The target is YlqD, a protein from Bacillales. Its binding site is a largely helical surface, bordered by strands and a loop, where leucines and aromatic rings lie among glutamines and charged side chains.

Target sequence: MKILQKVTVKQILTEKSKGMLLDTYRQKKQQLQKECEQLRFETKKLEKQKKFSGTNLKMHFEKEIESRQEKIKLVEFQIEQLLLLPIGTELKEKEIHAIVDVREGDDWNAVTKEKSIIIKDGIIHEIRER

Starting design, a 72-residue minibinder: YELTPSQRRFLELAPRYMRKYRVSPVAAIERLEAYMRGDFPEDFRETELSRAFGALSDDEAIEGFAHLALSL

In silico complex, binder last:
């Protein structure tokens, strides 16, 4: 019988992967800042058109800006934490599923052991069972 | 290197805490930062998350906190 088992994928933090991850966070921050500016522009455009009292629509744009400002705060915090982490740290990237065969007589604890794949600079560095 | 069992427990509880109490990721981070400073927000103090975080050594807490932030 075939079952699915969760496998955690972890990436080893190297100088290279740390730099790439920092660039990804910085790009996300820039995109969110750009979205905030676009939303502010659309708000001013609607105010000049004097459409509606504007209360509900203005509140909608303000909520959208506020949401993105919260995401910027989170990304800034993530950048700070990433800079503090030492080289060699294993960061959880995602979960995938493996197909495993199970038979009568198999040890259930052995079948259900936590499994991880450790990636270093694009290469499977280790396949680990807890 | 691997996370300790205590760090894994902490990381498991954090998303549960945020869902249960409808706390944003930034708000959860700020409460944990306050905890590390010795400021014990009353609405955080008696949660499973605060107890799991308090059970970590200082080094475990610093690293666990970083892993949480990067997971969000």
């Amino acid at each position: 019988m075939k079952i699915l088992q969760k496998v955690t994928v972890k990436q080893i933090l190297t100088e290279k992967s740390k730099g790439m991850l920092l660039d990804t966070y910085r790009q996300k921050k820039q995109q969110l800042q750009k979205e905030c500016e676009q939303l502010r522009f659309e708000t001013k455009k609607l105010e000049k058109q004097k459409k509606f009292s504007g209360t509900n629509l203005k509140m909608h744009f303000e909520k959208e800006i506020e949401s993105r400002q919260e995401k910027i705060k989170l990304v800034e915090f993530q950048i700070e934490q990433l800079l503090l982490l030492p080289i060699g740290t294993e960061l959880k990237e995602k979960e995938i599923h493996a197909i495993v065969d199970v038979r009568e007589g198999d040890d259930w604890n052995a079948v259900t052991k936590e499994k991880s794949i450790i990636i270093k600079d694009g290469i499977i560095h280790e396949i680990r069972e807890r | 290197y691997e996370l300790t069992p205590s760090q894994r427990r902490f990381l498991e509880l954090a998303p549960r805490y945020m869902r249960k109490y409808r706390v944003s990721p930034v708000a959860a981070i700020e409460r944990l930062e306050a905890y590390m400073r010795g400021d014990f927000p009353e609405d955080f103090r008696e949660t499973e998350l605060s107890r799991a975080f308090g059970a970590l050594s200082d080094d475990e807490a610093i690293e666990g906190f970083a892993h949480l932030a990067l997971s969000l």

All structures and outcomes here are computed predictions, untested by experiment. Each mutant was made from the best design so far, called the reference, and compared with it.

## Mutant 1: L70N

With L70N, predicted affinity fell far below that of the starting design. Leu70, in the binder's fourth helix, had nestled against the target's Tyr25, Gln78, Leu82 and Leu91. The mutant had no reliable placement on the target, so its contacts are unknown, but a polar asparagine probably suited this mostly greasy pocket poorly.

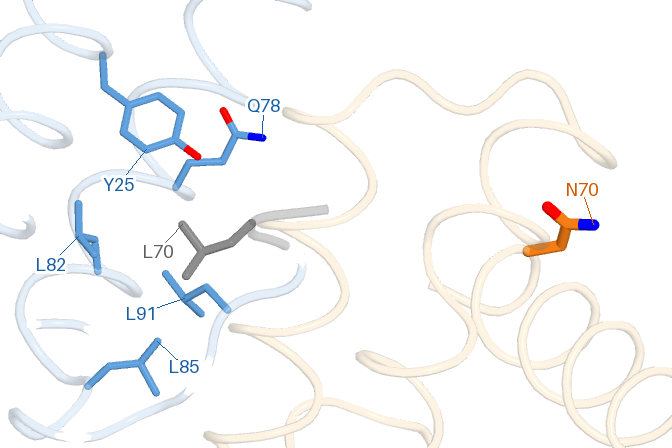
L70N laid onto the reference pose, with the old side chain gray, the new one orange, and target residues Tyr25, Gln78, Leu82, Leu85 and Leu91 blue. In every panel, a dashed line is a polar contact in that particular model; only those that persist from model to model count as bonds in the text.

## Mutant 2: V26K

When V26K was made, the binder was predicted to bind far worse. Val26, in helix 2, had rested against the target's Lys73 and Leu74. No dependable complex emerged, plausibly because a long, positive side chain now stood beside the equally positive Lys73.

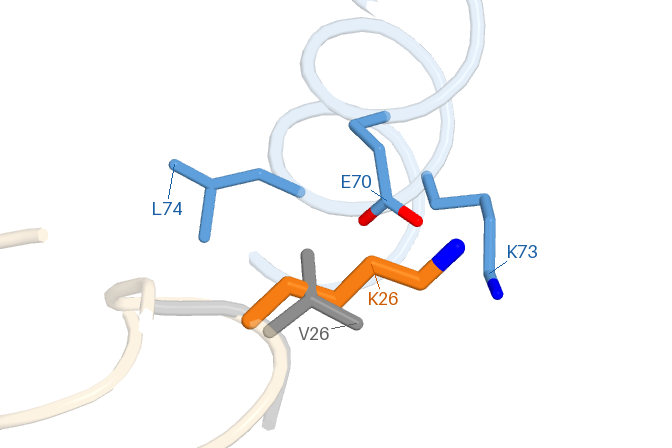
V26K laid onto the reference pose, beside target residues Glu70, Lys73 and Leu74.

## Mutant 3: R8E

R8E was predicted to favor complex formation, and this mutant became the reference. Arg8, in the binder's first helix, had sat close to the target's Arg130. Glu8 made no lasting contact, so the benefit probably came from removing repulsion between like charges. Elsewhere, the binder's Glu33 eased away from the target's Phe77.

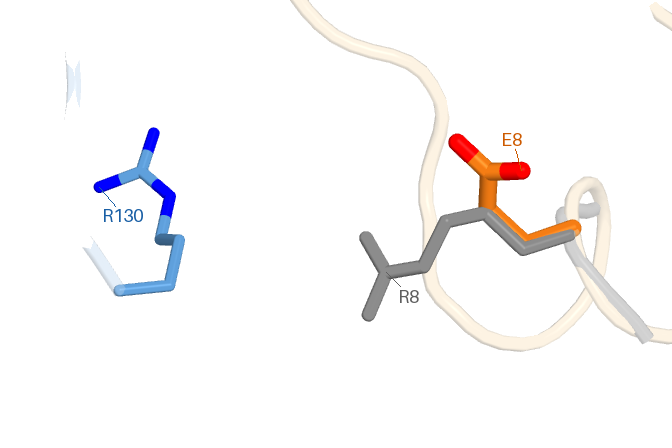
R8E and the target's Arg130.

## Mutant 4: E63D and L72V

Carrying E63D and L72V, the binder formed a far weaker predicted interaction than the reference. Glu63, in helix 4, had only grazed the target's Leu85 and Thr89, while Leu72, at the binder's tail, had leaned on the target's Leu74. Both substitutions shortened a side chain, and the mutant's position became uncertain. Valine may have lacked leucine's reach, but the two effects could not be separated.

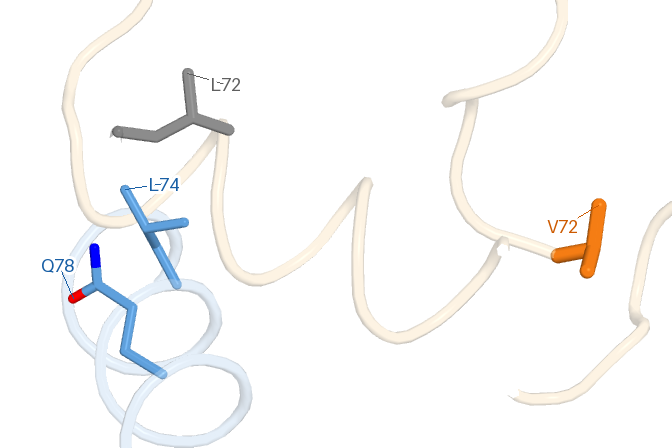
L72V laid onto the reference pose, near target residues Leu74 and Gln78.

## Mutant 5: Y1N and A69L

For the mutant with Y1N and A69L, computed affinity dropped steeply. The binder's Tyr1 had lain against the target's Pro86, Gly88 and Thr89, hydrogen bonding to the last two. Ala69, in helix 4, had touched the target's Gln81 and made a backbone hydrogen bond to its Gln78. Leucine may have crowded that close approach, though with two substitutions and no trustworthy complex, the cause stayed open.

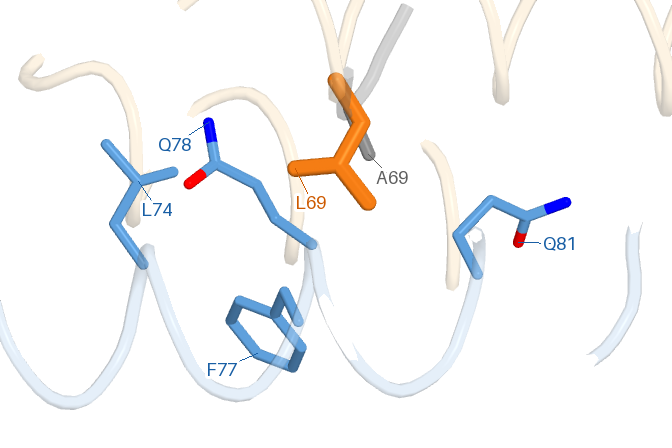
A69L among target residues Leu74, Phe77, Gln78 and Gln81.

## Mutant 6: Y1G

With Y1G, the binder was expected to bind about equally well, and the reference stayed. Glycine gave up the tyrosine's packing and hydrogen bonds and merely brushed the target's Glu90, while the binder's Glu33 returned to the target's Phe77. The terminal contacts apparently contributed little, perhaps because pinning down a flexible chain end costs about as much as it gains.

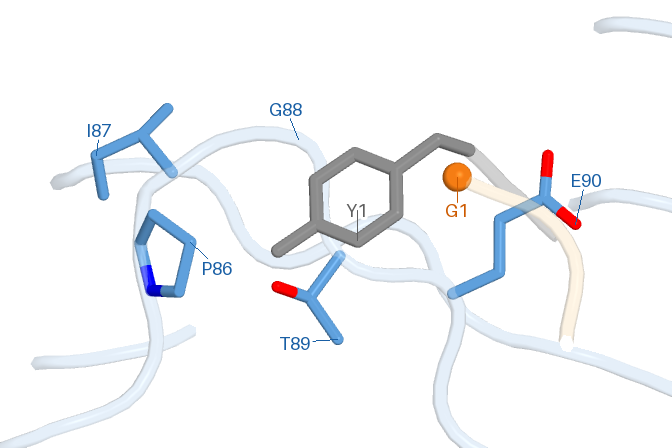
Y1G beside the target stretch from Pro86 to Glu90.

## Mutant 7: Y1A

Y1A left predicted complex formation essentially unaffected and was not kept. Alanine only skimmed the target's Gly88 and Glu90, again suggesting that the tyrosine's ring and hydrogen bonds were dispensable.

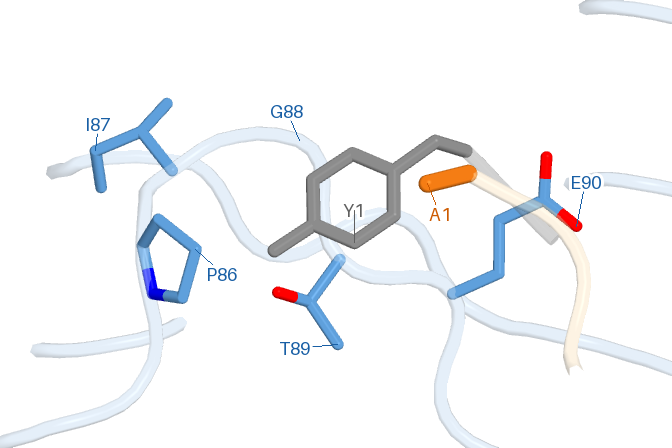
Y1A with target residues Pro86 through Glu90.

## Mutant 8: E33I and L70Y

With E33I and L70Y together, the modelled interaction was much weaker. Glu33, in the binder's second helix, had made only glancing contact with the target's Phe77, whereas Leu70 had filled the pocket between the target's Tyr25 and Leu91. The mutant could not be placed reliably. A bulky tyrosine with a polar tip may have fitted badly, but the isoleucine could also have contributed.

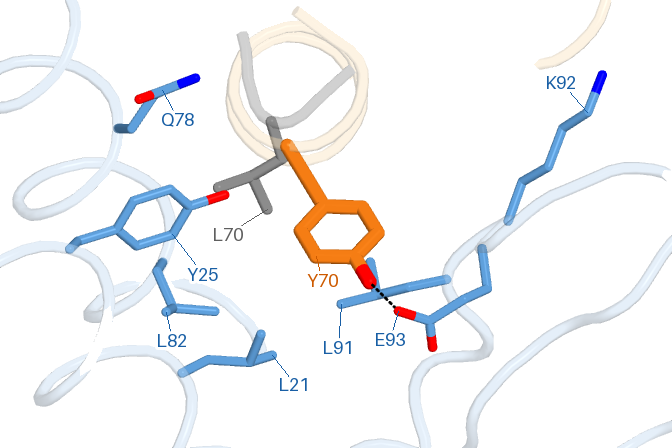
L70Y among target residues including Tyr25, Gln78, Leu82 and Leu91.

## Mutant 9: L72S

For L72S, predicted affinity fell sharply. The binder's last leucine had covered the target's Leu74, and with a small, polar serine there, no convincing binding arrangement was found. This single substitution suggested that the hydrophobic contact mattered even at the very end of the chain, which would also fit the earlier mutant containing L72V.

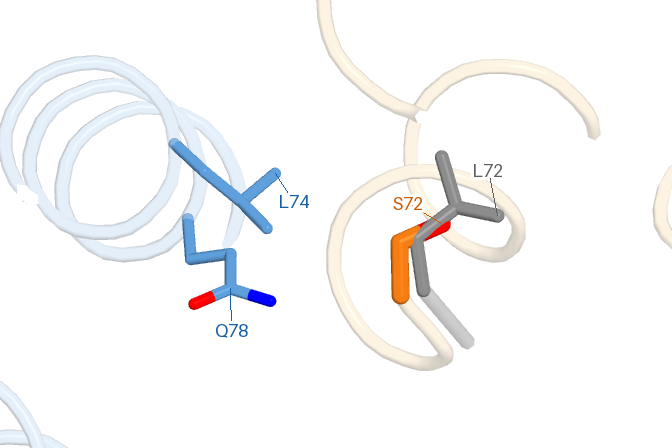
L72S near target residues Leu74 and Gln78.

## Mutant 10: Y1S

When Y1S was made, the binder was predicted to bind about as well as the reference, which was retained. Serine traded the tyrosine's contacts for a light touch on the target's Gly88 and Glu90. The same amino acid that was so costly at the binder's tail was tolerated at its start.

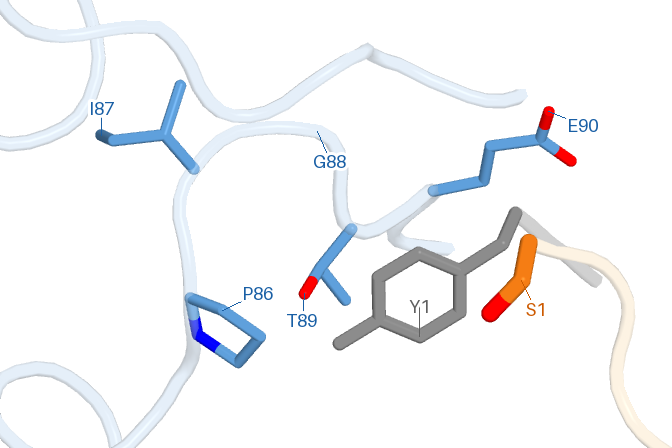
Y1S alongside target residues Pro86 to Glu90.

## Mutant 11: I29L

I29L favored complex formation in the predictions and was carried forward with R8E. Both isoleucine and leucine, in helix 2, pressed against the target's Phe77. The differences appeared nearby, where the binder's Pro25 gained contact with the target's Leu74 and its Glu33 settled onto Phe77. Moving the side chain's branch one carbon outward may have let the helix seat more snugly, and leucine is also generally more comfortable in helices.

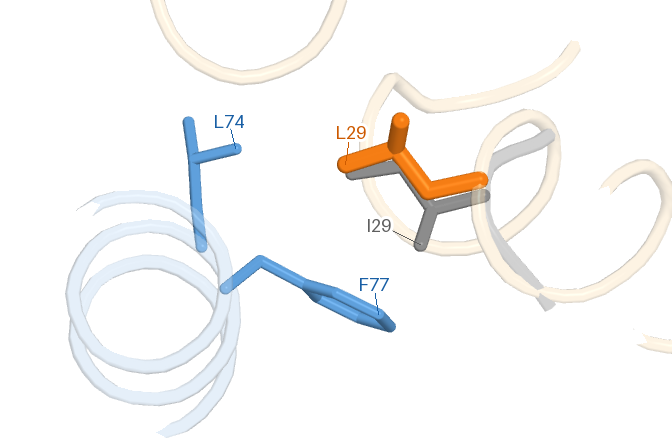
I29L with target residues Leu74 and Phe77.

## Mutant 12: E33R and I62R

Carrying E33R and I62R, the binder formed a stronger predicted interaction, and both substitutions joined the reference. The binder's Glu33 had lain on the target's Phe77, close to the negative charge of its Glu80. Arg33 kept the ring contact and formed a salt bridge with Glu80. In helix 4, Ile62 had made no steady contact, and Arg62 just reached the target's Gln81. Turning repulsion into attraction is a plausible explanation, although neither substitution was tested alone.

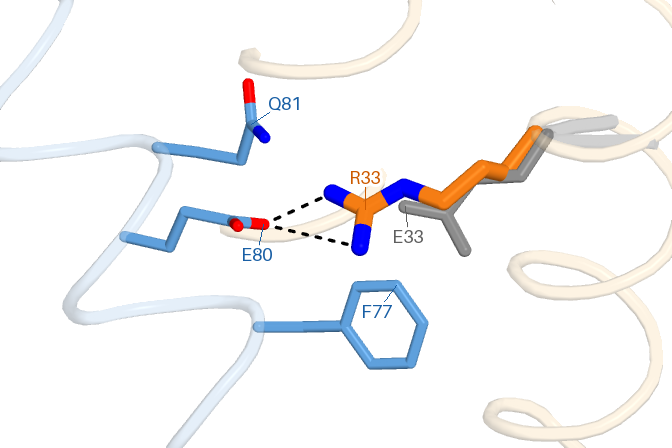
E33R with target residues Phe77, Glu80 and Gln81.

## Mutant 13: S50G

For S50G, computed affinity stayed roughly level, and the substitution was not kept. Position 50 lies in the binder's third helix, and neither serine nor glycine engaged the target. Glycine can destabilize a helix, but no such cost showed here.

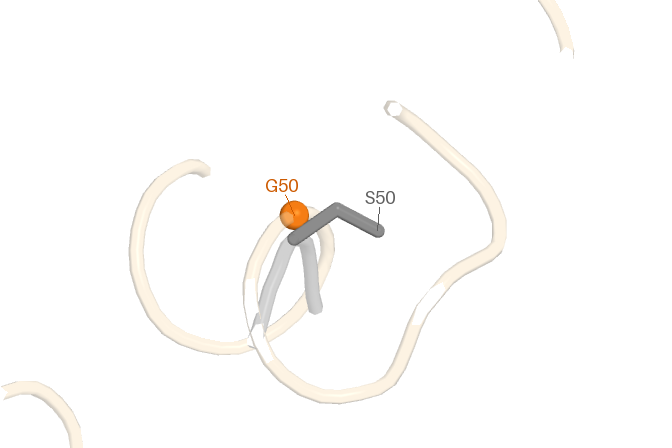
S50G, with no target residue near enough to be drawn.

## Mutant 14: L29F

With L29F, the binder was expected to bind far worse. Phenylalanine kept the leucine's contact with the target's Phe77 and also reached its Leu74. However, the binder's Glu30 came off Phe77, and its Leu72 came off Leu74. The larger ring seems to have gained its extra contact by displacing its neighbors.

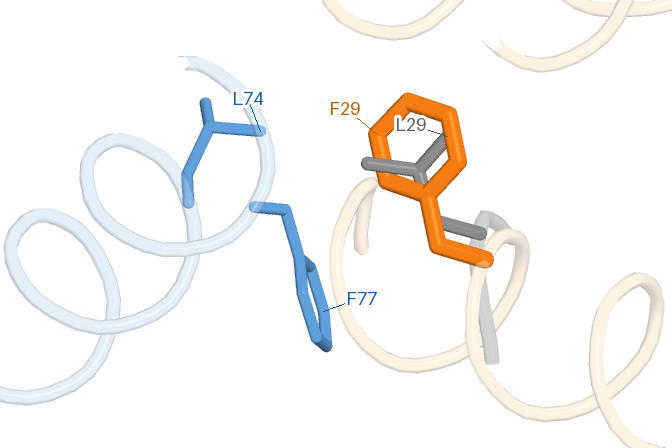
L29F with target residues Leu74 and Phe77.

## Mutant 15: Y1G

Y1G, made in the updated reference, was predicted to favor complex formation and was kept. The binder's Tyr1 had rested on the target's Pro86 and Gly88, with a backbone hydrogen bond to the latter, while Gly1 only grazed Gly88 and Glu90. A salt bridge from the binder's Glu2 to the target's Arg130 also disappeared. These losses do not explain the gain. Since Y1G had been neutral earlier, its effect apparently depended on the rest of the design.

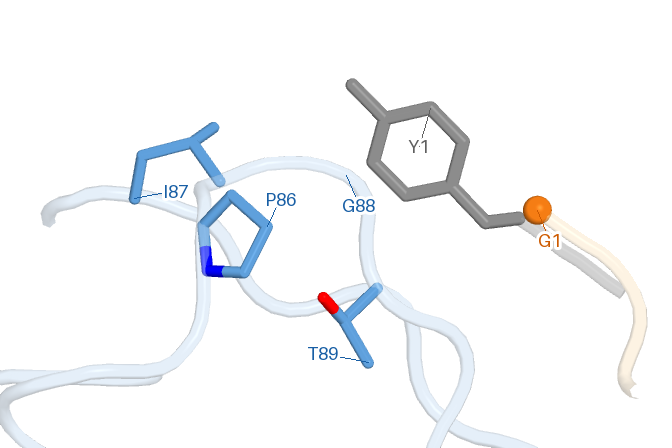
Y1G beside target residues Pro86, Ile87, Gly88 and Thr89.

## Mutant 16: L29F and L70A

With L29F and L70A, the modelled interaction was far weaker than the reference's. The binder's Phe29 again spread from the target's Phe77 onto Leu74, and its Leu72 again lost contact there. Leu70 had touched the target's Tyr25, Gln78 and Leu91, but alanine reached only Leu91. An underfilled pocket may have hurt, though L29F had already been very damaging alone. The return of the binder's Glu2 salt bridge to the target's Arg130 did not compensate.

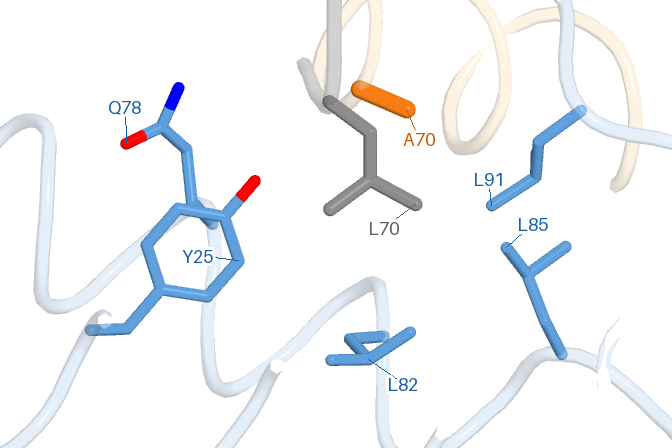
L70A among target residues Tyr25, Gln78, Leu82, Leu85 and Leu91.

## Mutant 17: F65S and L70F

For the mutant with F65S and L70F, predicted affinity plunged. Phe65, in the binder's fourth helix, had lain against the target's Phe77 and Gln81, and serine held neither. Phe70 kept the leucine's partners and added the target's Gln81, Leu82 and Leu85. Elsewhere, the binder's Pro25 left the target's Leu74, and its Glu2 regained the bridge to Arg130. Losing one ring, wedging in another, or both could have been responsible. Broader contact at position 70 was not enough to offset the cost.

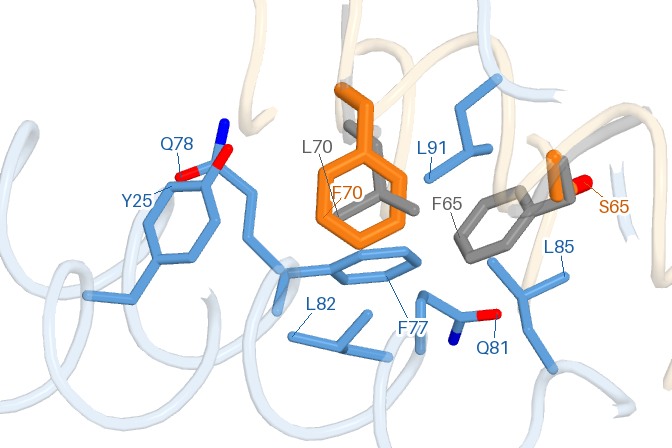
L70F and F65S with target residues including Tyr25, Phe77, Gln81 and Leu91.

## Mutant 18: V26M

When V26M was made, the binder was predicted to bind much worse. Val26 had fitted against the target's Glu70, Lys73 and Leu74. Methionine exchanged Glu70 for Phe77, and the binder's Glu30 lost its own contact with that ring. New links appeared from the binder's Gly1, Glu2 and Glu8 to the target's Gly88, Arg130 and Lys10, respectively, without rescuing the mutant. Since neutral methionine fared poorly as lysine had, length or shape probably mattered here, beyond any effect of charge.

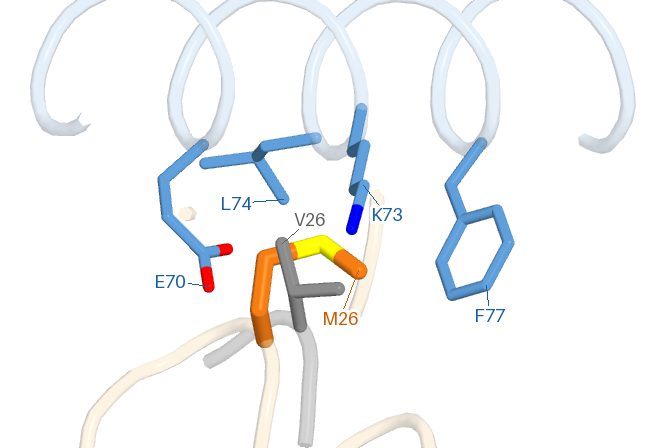
V26M with target residues Glu70, Lys73, Leu74 and Phe77.

## The final design

Mutant 15 was the best overall, with far stronger predicted binding than the starting design. It carried Y1G, R8E, I29L, E33R and I62R.

Final sequence: GELTPSQERFLELAPRYMRKYRVSPVAALERLRAYMRGDFPEDFRETELSRAFGALSDDEAREGFAHLALSL

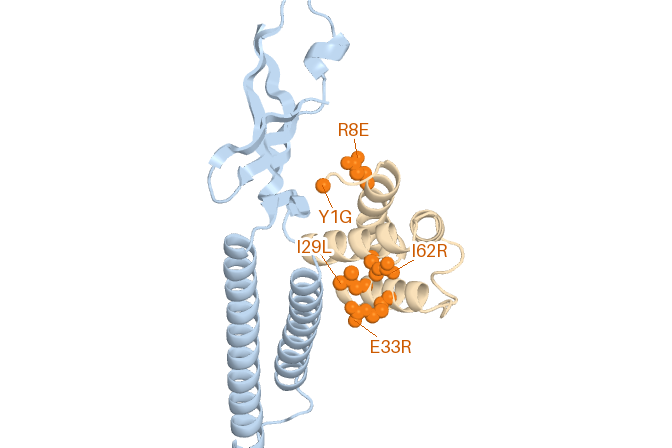
The final complex, with the target pale blue, the binder pale orange, and side chains that differ from the start shown as orange spheres.

## What YlqD wants from a binder

The predictions favored a closely fitted hydrophobic face built from the binder's second and fourth helices and its tail. In helix 2, that meant a compact valine at position 26 against the target's Lys73 and Leu74, and leucine at 29 against Phe77. Leucine was also preferred at binder position 70, in the pocket formed by Tyr25, Gln78 and Leu91, and at 72, over Leu74. An aromatic ring at 65 and a small residue at 69 looked worth keeping, though both were changed only alongside other positions.

Around this core, the predictions favored charges that suited their target neighbors: glutamate over arginine at binder position 8, near Arg130, and arginine at 33, facing Glu80, which was tested only together with Arg62. Position 1 needed no large side chain, and glycine was preferred there in the final setting.

The substitutions to avoid, by these predictions, were polar side chains at binder positions 70 and 72, long ones at 26, and a bulky ring at 29. Extra contacts did not pay when they came at the expense of the packing around the target's Leu74 and Phe77.